Client: The target is a PPOX class F420-dependent oxidoreductase from Chloroflexota.

Target sequence: MAKQSLVERIPESHRYLLADETQAFAWVAAVMPGGGPQLTAVWFNTDGEHILFGTSTGAAKYRYFKANDRVAVSIPDPRDPYKYIQLRGRVELTEEGAVEHTHALSRKYTGQDFNIAPGSVRVMYKVKPQRITLWPPGS

Starting binder: GLNVIIGLKSAIALLEMQIAMTGDEKEKKAARKAAKFLKKEKEKYEKNGTPEEAERIAEAILAVMKFVMGDDEEDLIQFRALMQ

Predicted starting complex, target first:
Amino acid sequence: MAKQSLVERIPESHRYLLADETQAFAWVAAVMPGGGPQLTAVWFNTDGEHILFGTSTGAAKYRYFKANDRVAVSIPDPRDPYKYIQLRGRVELTEEGAVEHTHALSRKYTGQDFNIAPGSVRVMYKVKPQRITLWPPGS
Amino acid sequence: GLNVIIGLKSAIALLEMQIAMTGDEKEKKAARKAAKFLKKEKEKYEKNGTPEEAERIAEAILAVMKFVMGDDEEDLIQFRALMQ
Repeated sequence: MAKQSLVERIPESHRYLLADETQAFAWVAAVMPGGGPQLTAVWFNTDGEHILFGTSTGAAKYRYFKANDRVAVSIPDPRDPYKYIQLRGRVELTEEGAVEHTHALSRKYTGQDFNIAPGSVRVMYKVKPQRITLWPPGS
Repeated sequence: GLNVIIGLKSAIALLEMQIAMTGDEKEKKAARKAAKFLKKEKEKYEKNGTPEEAERIAEAILAVMKFVMGDDEEDLIQFRALMQ
């Protein structure tokens, strides 16, 4: 009973937004204490099942996601903000593989490894989408 | 060259979302003021922008993201890359 991967759930019209060469940004909403959202634009990639992004453990998003794993992500076309993938779901946090993933993201967007501050601890966030919405409707 | 138009559009969009989502009037006022400022800078840059203006505008965008939107240093590094 195989389920569709994240990529298979996204129609051809929007799938390019996940491709490394498009270099789209993910706009990530976290739930803050008190229930309000924080919205930031971050580097992302995918493993085919999750949307992946990262921070250090010193980041505000780390504290917010540790307390509340609900997440929303929007991935608009860099040249057309009215074309996007939107997803809602839950985020899993792991330090496993986070250094390598940080460098992979930096290479995607800048062509170089990331300058990880001495003593910082990296975290990878794995977003498991529960709902996917598209605009315009996909084909 | 820096792509400050992408930076301006992105920051304005984030500020507009802040305006719509926050229940704090102080935050809302700050975000409106910042959005108005960046919209004006975008109009001026579109008319006769120069590389020197682009660098100044990029730093202004990052200051808005830091002080109005509350971005931390890693968020700012990633936002700067958006304009590369």

Consultant: Every structure and binding outcome here is computed rather than measured.

Client: What happens if the binder changes leucine 14 to aspartate, aspartate 71 to alanine and aspartate 72 to leucine?

Consultant: The modelled interface deteriorates sharply, and the mutant finds no reliable binding position. In the reference, our starting design, Leu14 in helix 1 rests against the target's Trp27 and Leu39, while both loop aspartates only graze the target. A charge on that hydrophobic patch is a plausible cause, though the substitutions aren't separated.

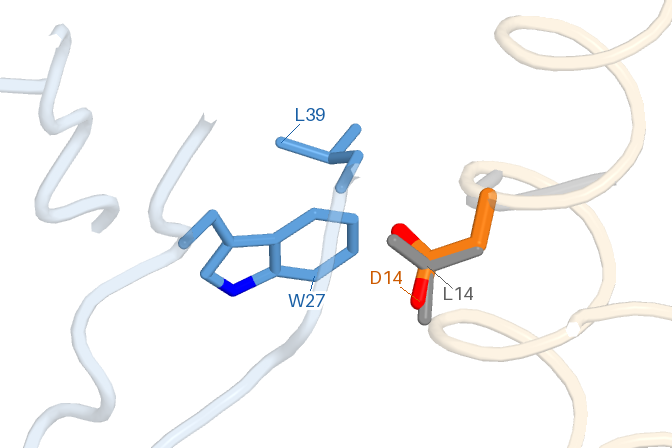
Leucine 14 to aspartate near target Trp27 and Leu39, overlaid on the reference pose, with the old side chain gray, the new one orange and target residues blue. Here and below, any dashes link polar atoms that lie close in one sampled model; the text follows the consensus of the predictions, so the two can differ.

Client: And glutamine 78 to alanine?

Consultant: It underperforms badly in silico, with no dependable pose. Gln78, in helix 4, lies against the target's Trp43 and hydrogen-bonds to its backbone. Alanine has neither the reach nor the amide to do the same.

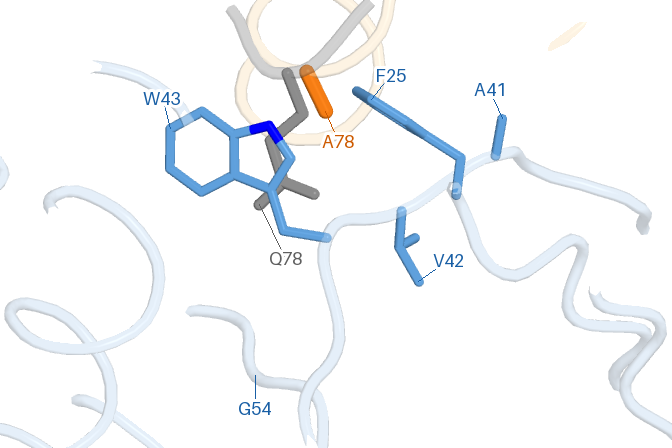
Glutamine 78 to alanine, overlaid on the reference pose near target Phe25 and Trp43.

Client: What about aspartate 71 to tyrosine?

Consultant: That comes out ahead in the prediction and becomes the reference. The aspartate only brushed the target's Thr40, whereas tyrosine packs against it and hydrogen-bonds to the backbone of neighbouring Leu39. Binder Asp72 also gains a bond to the target's Ala60 backbone. A large ring with a polar tip seems to let this loop engage the target's strand.

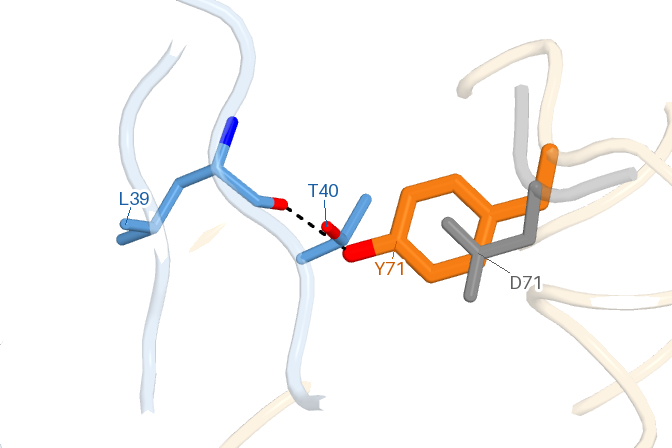
Aspartate 71 to tyrosine beside target Leu39 and Thr40.

Client: Suppose we combine tyrosine 71 to phenylalanine, aspartate 72 to serine and leucine 82 to arginine.

Consultant: The mutant falls far behind in the prediction. Phe71 touches the target's Thr40 and Ala41 but, lacking a hydroxyl, makes no bond to Leu39. Ser72 loses the bond to target Ala60. In helix 4, Arg82 keeps leucine's contact with target Phe25 and gives up Trp27, adding Pro78 and a backbone bond to Gln23. The losses apparently outweigh the gains, but no single substitution can be blamed.

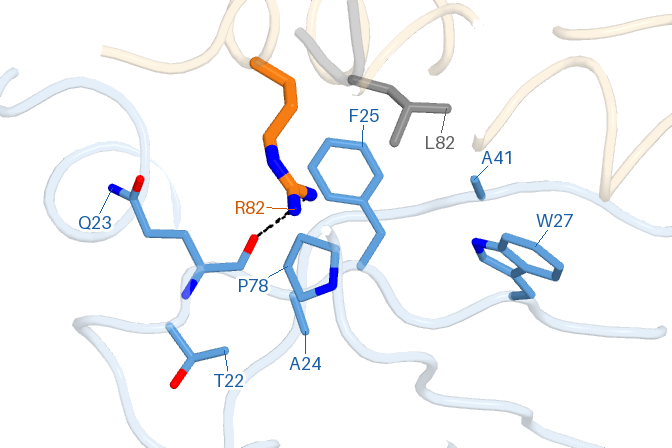
Leucine 82 to arginine among target Gln23, Phe25, Trp27 and Pro78.

Client: How about methionine 69 to serine, aspartate 72 to tryptophan and glutamate 74 to arginine?

Consultant: In silico, this underperforms by a wide margin and yields no trustworthy pose. Met69, in helix 3, had no stable contact, and Asp72 bonded to target Ala60. Glu74, in helix 4, lay against the target's Phe114 and formed a salt bridge with its Arg122. Swapping that attraction for like charges is a likely contributor, though the other substitutions may matter too.

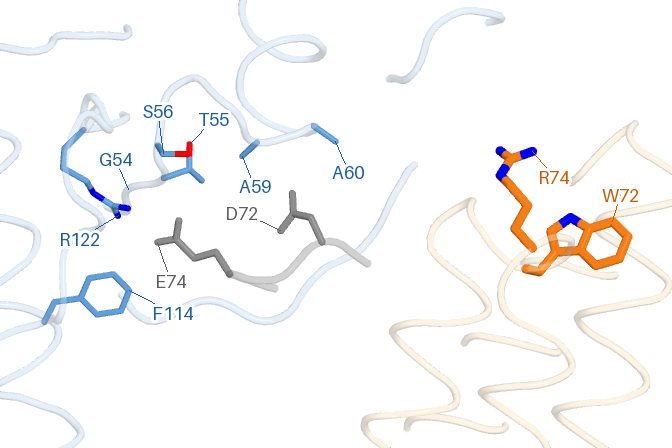
Glutamate 74 to arginine and aspartate 72 to tryptophan, overlaid on the reference pose near target Ala60, Phe114 and Arg122.

Client: What does leucine 14 to arginine do?

Consultant: It makes the modelled interface deteriorate markedly. Arginine hydrogen-bonds to the backbone of target Leu39, but leucine's packing against Trp27 and Leu39 is gone. A polar bond appears to be poor compensation for covering that greasy surface.

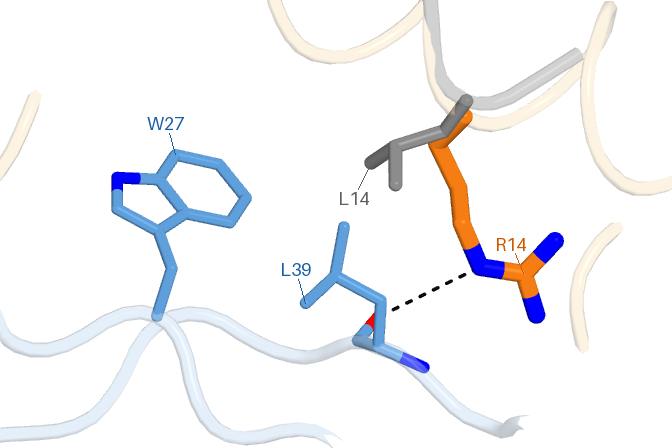
Leucine 14 to arginine beside target Trp27 and Leu39.

Client: And glutamate 74 to tyrosine?

Consultant: Far behind in the prediction, with no convincing placement on the target. A ring might in principle pack against the target's Phe114, as glutamate did, but a neutral one cannot form the salt bridge with Arg122. That points to a need for the negative charge.

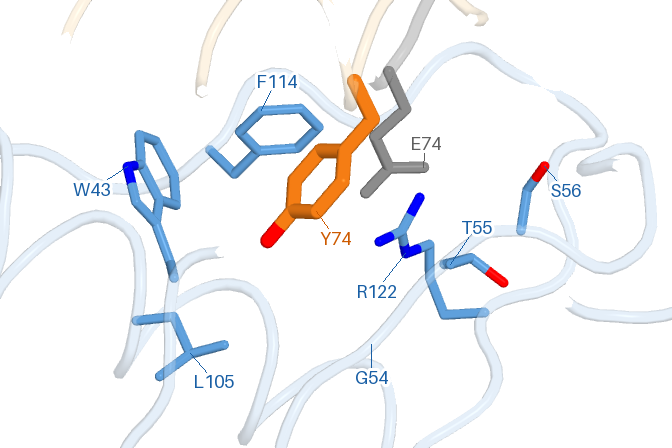
Glutamate 74 to tyrosine near target Phe114 and Arg122.

Client: What comes of alanine 13 to leucine?

Consultant: The modelled interface improves, so Leu13 joins Tyr71 in the reference. Alanine made no lasting contact from this spot in helix 1, while leucine reaches the target's Trp27 and Pro81, probably extending the hydrophobic seal. Elsewhere, binder Met17 gains Trp27, Met21 gains Leu39, and Tyr71 adds a bond to the target's Ala41 backbone. Binder Asp72 loses its bond to target Ala60, and Leu82 its contact with Trp27, so neither interaction seems essential.

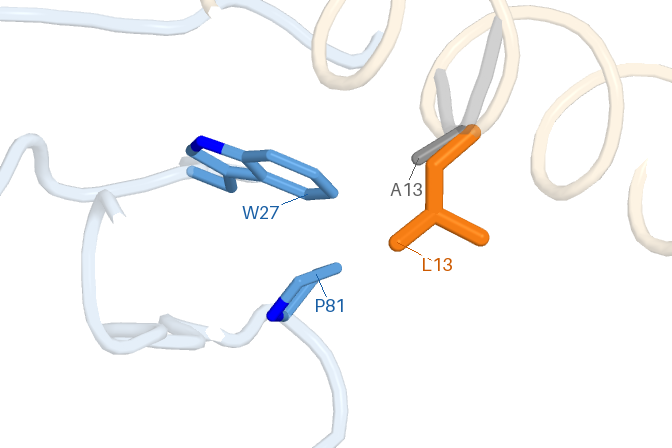
Alanine 13 to leucine beside target Trp27 and Pro81, with the old binder overlaid on the new pose.

Client: How does leucine 14 to methionine fare?

Consultant: It underperforms heavily in silico. Methionine still touches the target's Trp27 and Leu39, so its own contacts don't explain the drop. Around it, binder Leu13 and Met17 lose Trp27 and Met21 loses Leu39, although Ser10 and Leu82 gain Trp27 and Ile77 gains target Trp43. Perhaps leucine's branched shape seats the helix in a way that hydrophobicity alone cannot.

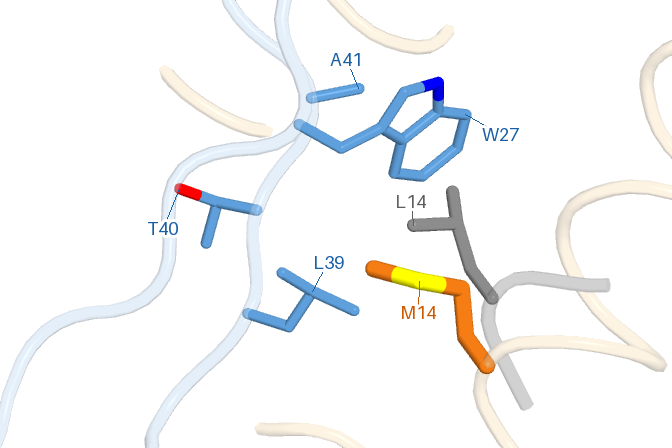
Leucine 14 to methionine beside target Trp27 and Leu39.

Client: What about glutamine 78 to tyrosine?

Consultant: The modelled interface deteriorates severely, and no credible pose emerges. With both a smaller and a larger replacement doing badly, glutamine's length and amide look well matched to packing on the target's Trp43 while bonding to its backbone.

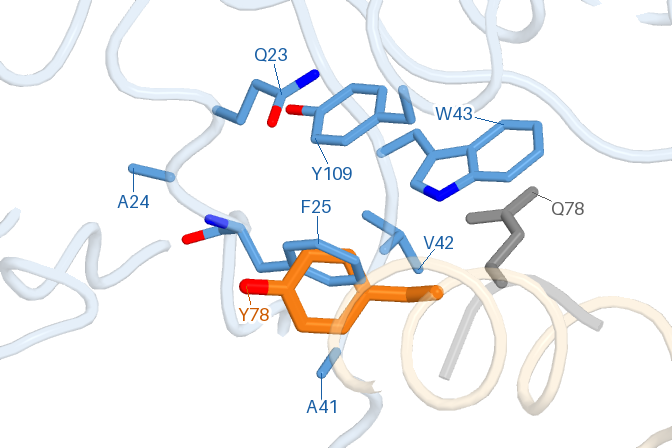
Glutamine 78 to tyrosine, overlaid on the reference pose near target Phe25, Trp43 and Tyr109.

Client: And glutamate 52 to glycine?

Consultant: The prediction is about level, and the reference stays. Neither residue makes a steady target contact from this position in helix 3, which fits the lack of effect.

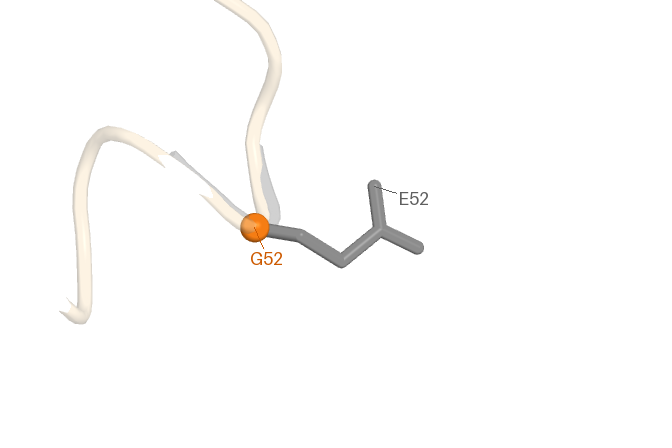
Glutamate 52 to glycine, with no target residue close enough to show.

Client: Take leucine 14 to lysine, tyrosine 71 to tryptophan and glutamate 74 to leucine together.

Consultant: That mutant comes out far behind in the prediction, without a reliable pose. It puts a charge where Leu14 covered the target's Trp27 and Leu39, removes the tyrosine that bonded to the Leu39 and Ala41 backbone, and drops the acid paired with Arg122. Any of these could be responsible.

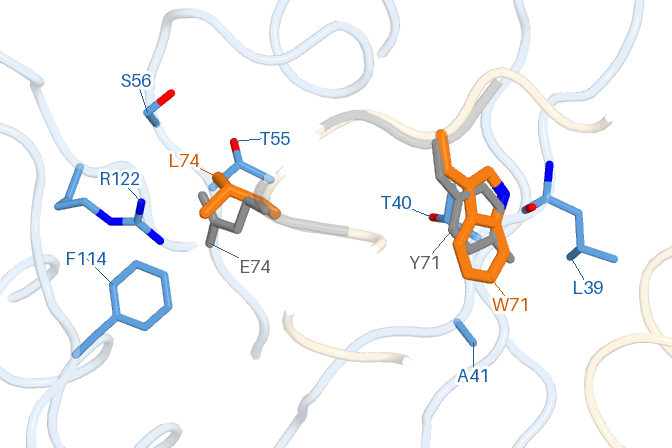
Glutamate 74 to leucine and tyrosine 71 to tryptophan, overlaid on the reference pose near target Leu39, Thr40, Phe114 and Arg122.

Client: What happens with isoleucine 6 to arginine?

Consultant: It performs much like the reference in silico and isn't carried forward. Ile6, early in helix 1, only skimmed the target's Pro78 and Arg79. Arginine bonds to the backbone of target Gln23, and binder Ile77 picks up target Phe114. A bond at the rim may add little because water competes for the same groups.

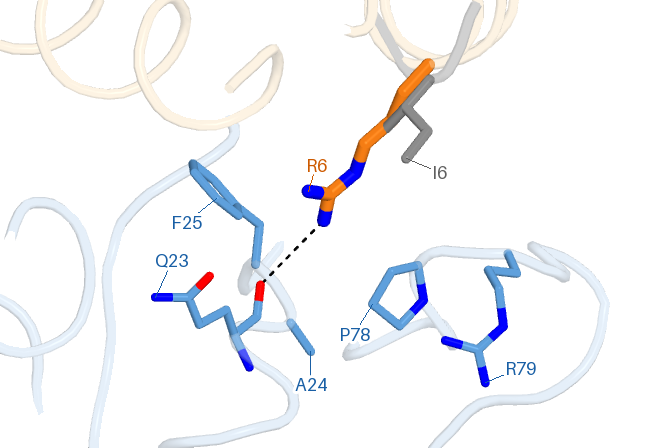
Isoleucine 6 to arginine near target Gln23, Pro78 and Arg79.

Client: And lysine 66 to arginine?

Consultant: The modelled interface is essentially unchanged, so lysine stays. This helix 3 position keeps its positive charge and has no persistent target contact either way.

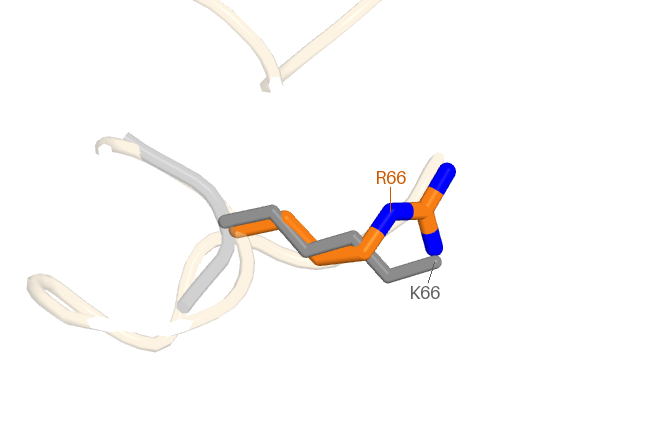
Lysine 66 to arginine, with no target residue within drawing range.

Client: How about glutamate 74 to proline?

Consultant: The prediction puts it far behind, with no settled pose. Proline cannot pair with the target's Arg122, offers less reach toward Phe114, and may also distort helix 4. Lost charge is what every replacement here has in common.

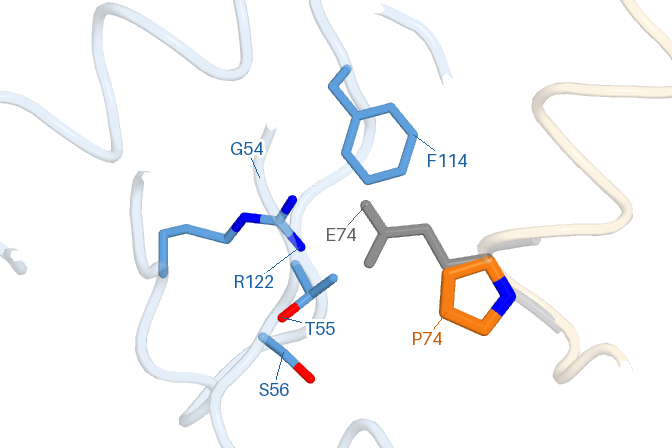
Glutamate 74 to proline, overlaid on the reference pose near target Phe114 and Arg122.

Client: What does methionine 17 to leucine give?

Consultant: A large deterioration of the modelled interface. Methionine reached from helix 1 to the target's Trp27 and Leu39, but leucine touches Pro37 instead. Binder Leu13 also loses Trp27, Met21 loses Leu39, and Phe79 loses target Ala41. This position may need a longer, more flexible side chain.

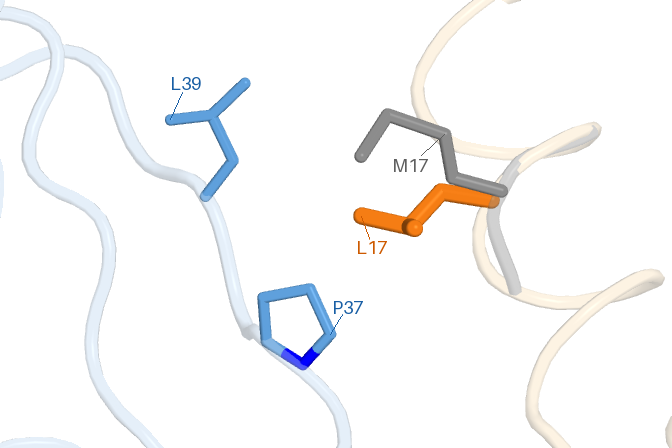
Methionine 17 to leucine near target Pro37 and Leu39, with the old binder overlaid on the new pose.

Client: And serine 10 to threonine, methionine 17 to lysine and alanine 60 to glutamate, all in the binder?

Consultant: Together they outperform the reference in silico, and all are carried forward. In helix 1, Thr10 packs against the target's Trp27, which serine only grazed, plausibly through its extra methyl. Lys17 keeps methionine's contacts with Trp27 and Leu39, consistent with a long, unbranched chain fitting there while its charged tip could face water. Position 60, in helix 3, has no steady contact before or after, and binder Phe79 loses target Ala41. The credit can't be assigned to one substitution.

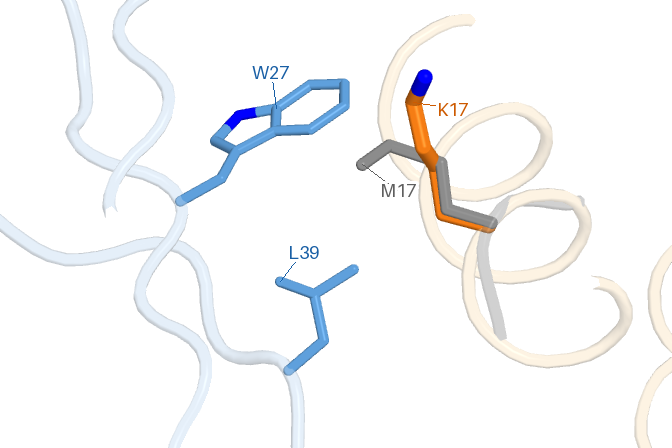
Methionine 17 to lysine beside target Trp27 and Leu39.

Client: What about threonine 22 to serine?

Consultant: Neither ahead nor behind in the prediction, so the reference holds. This loop residue gives up a faint touch on the target's Pro37, while binder Gln18 gains a bond to the Leu39 backbone, with no clear net effect.

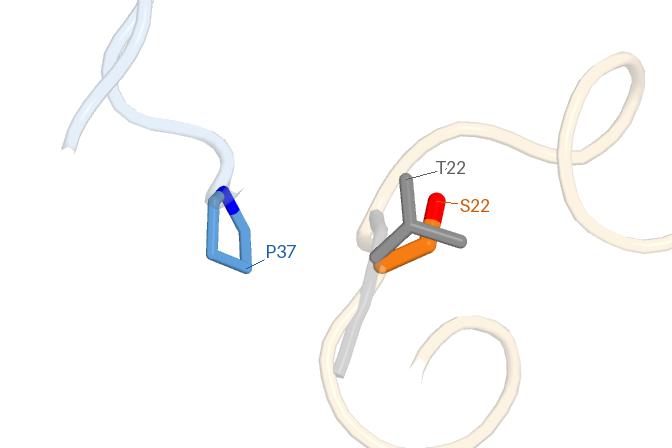
Threonine 22 to serine near target Pro37.

Client: And glutamate 74 to proline on the current reference?

Consultant: It again underperforms greatly in silico, with no believable pose. The newer substitutions apparently cannot make up for losing glutamate's hold on the target's Arg122 and Phe114.

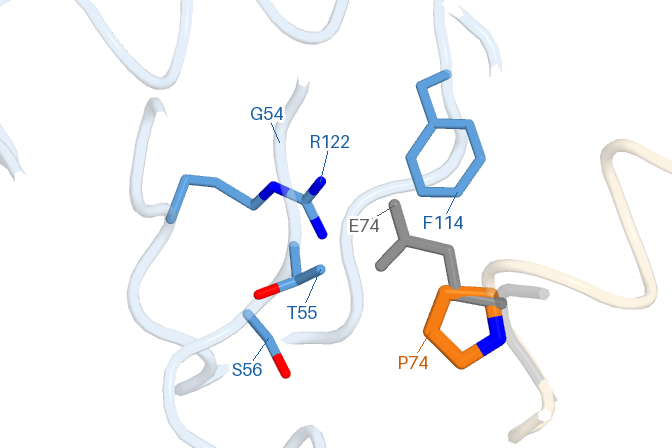
Glutamate 74 to proline, overlaid on the updated reference pose beside target Phe114 and Arg122.

Client: Which design is best overall?

Consultant: The reference carrying Thr10, Leu13, Lys17, Glu60 and Tyr71. It comes out far ahead of the starting binder in the prediction, with a confidently modelled interface.

Final sequence: GLNVIIGLKTAILLLEKQIAMTGDEKEKKAARKAAKFLKKEKEKYEKNGTPEEAERIAEEILAVMKFVMGYDEEDLIQFRALMQ

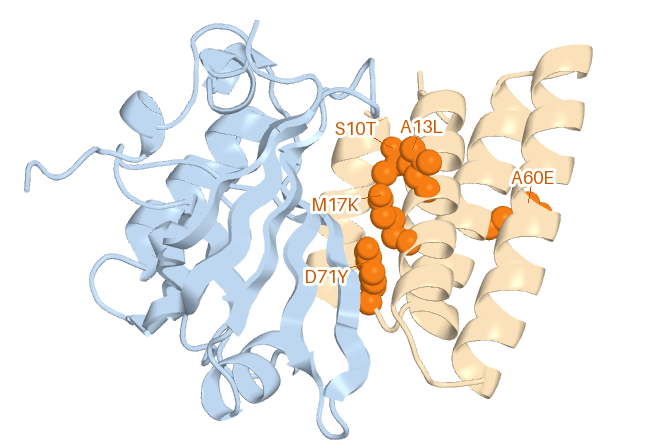
The whole final complex, with the target pale blue, the binder pale orange and side chains that differ from the start as orange spheres.

Client: So what does this target want from a binder?

Consultant: The predictions favor hydrophobic cover from helix 1 over the target's Trp27 and Leu39: leucine specifically at binder position 14, another at 13 reaching target Pro81, and a long, unbranched chain at 17. Binder Thr10 adds to the Trp27 contact, while Gln18 and Met21 engage target Pro37.

In the loop, they favor Tyr71, which packs on target Thr40 and bonds to the Leu39 and Ala41 backbone, beside a bond from binder Gly70's backbone to target Gln38. In helix 4, they favor Glu74 facing the target's Arg122, and Gln78 bonding to Trp43. Binder Asp75 pairs with target Lys61, Ala81 meets Trp43 and Leu82 meets Phe25, though these weren't varied alone.

The predictions argue against a charge or even methionine at binder position 14, leucine at 17, removing the acid at 74, and shrinking or enlarging Gln78. The substitutions at 6, 22, 52 and 66, on the rim or away from the target, make little predicted difference.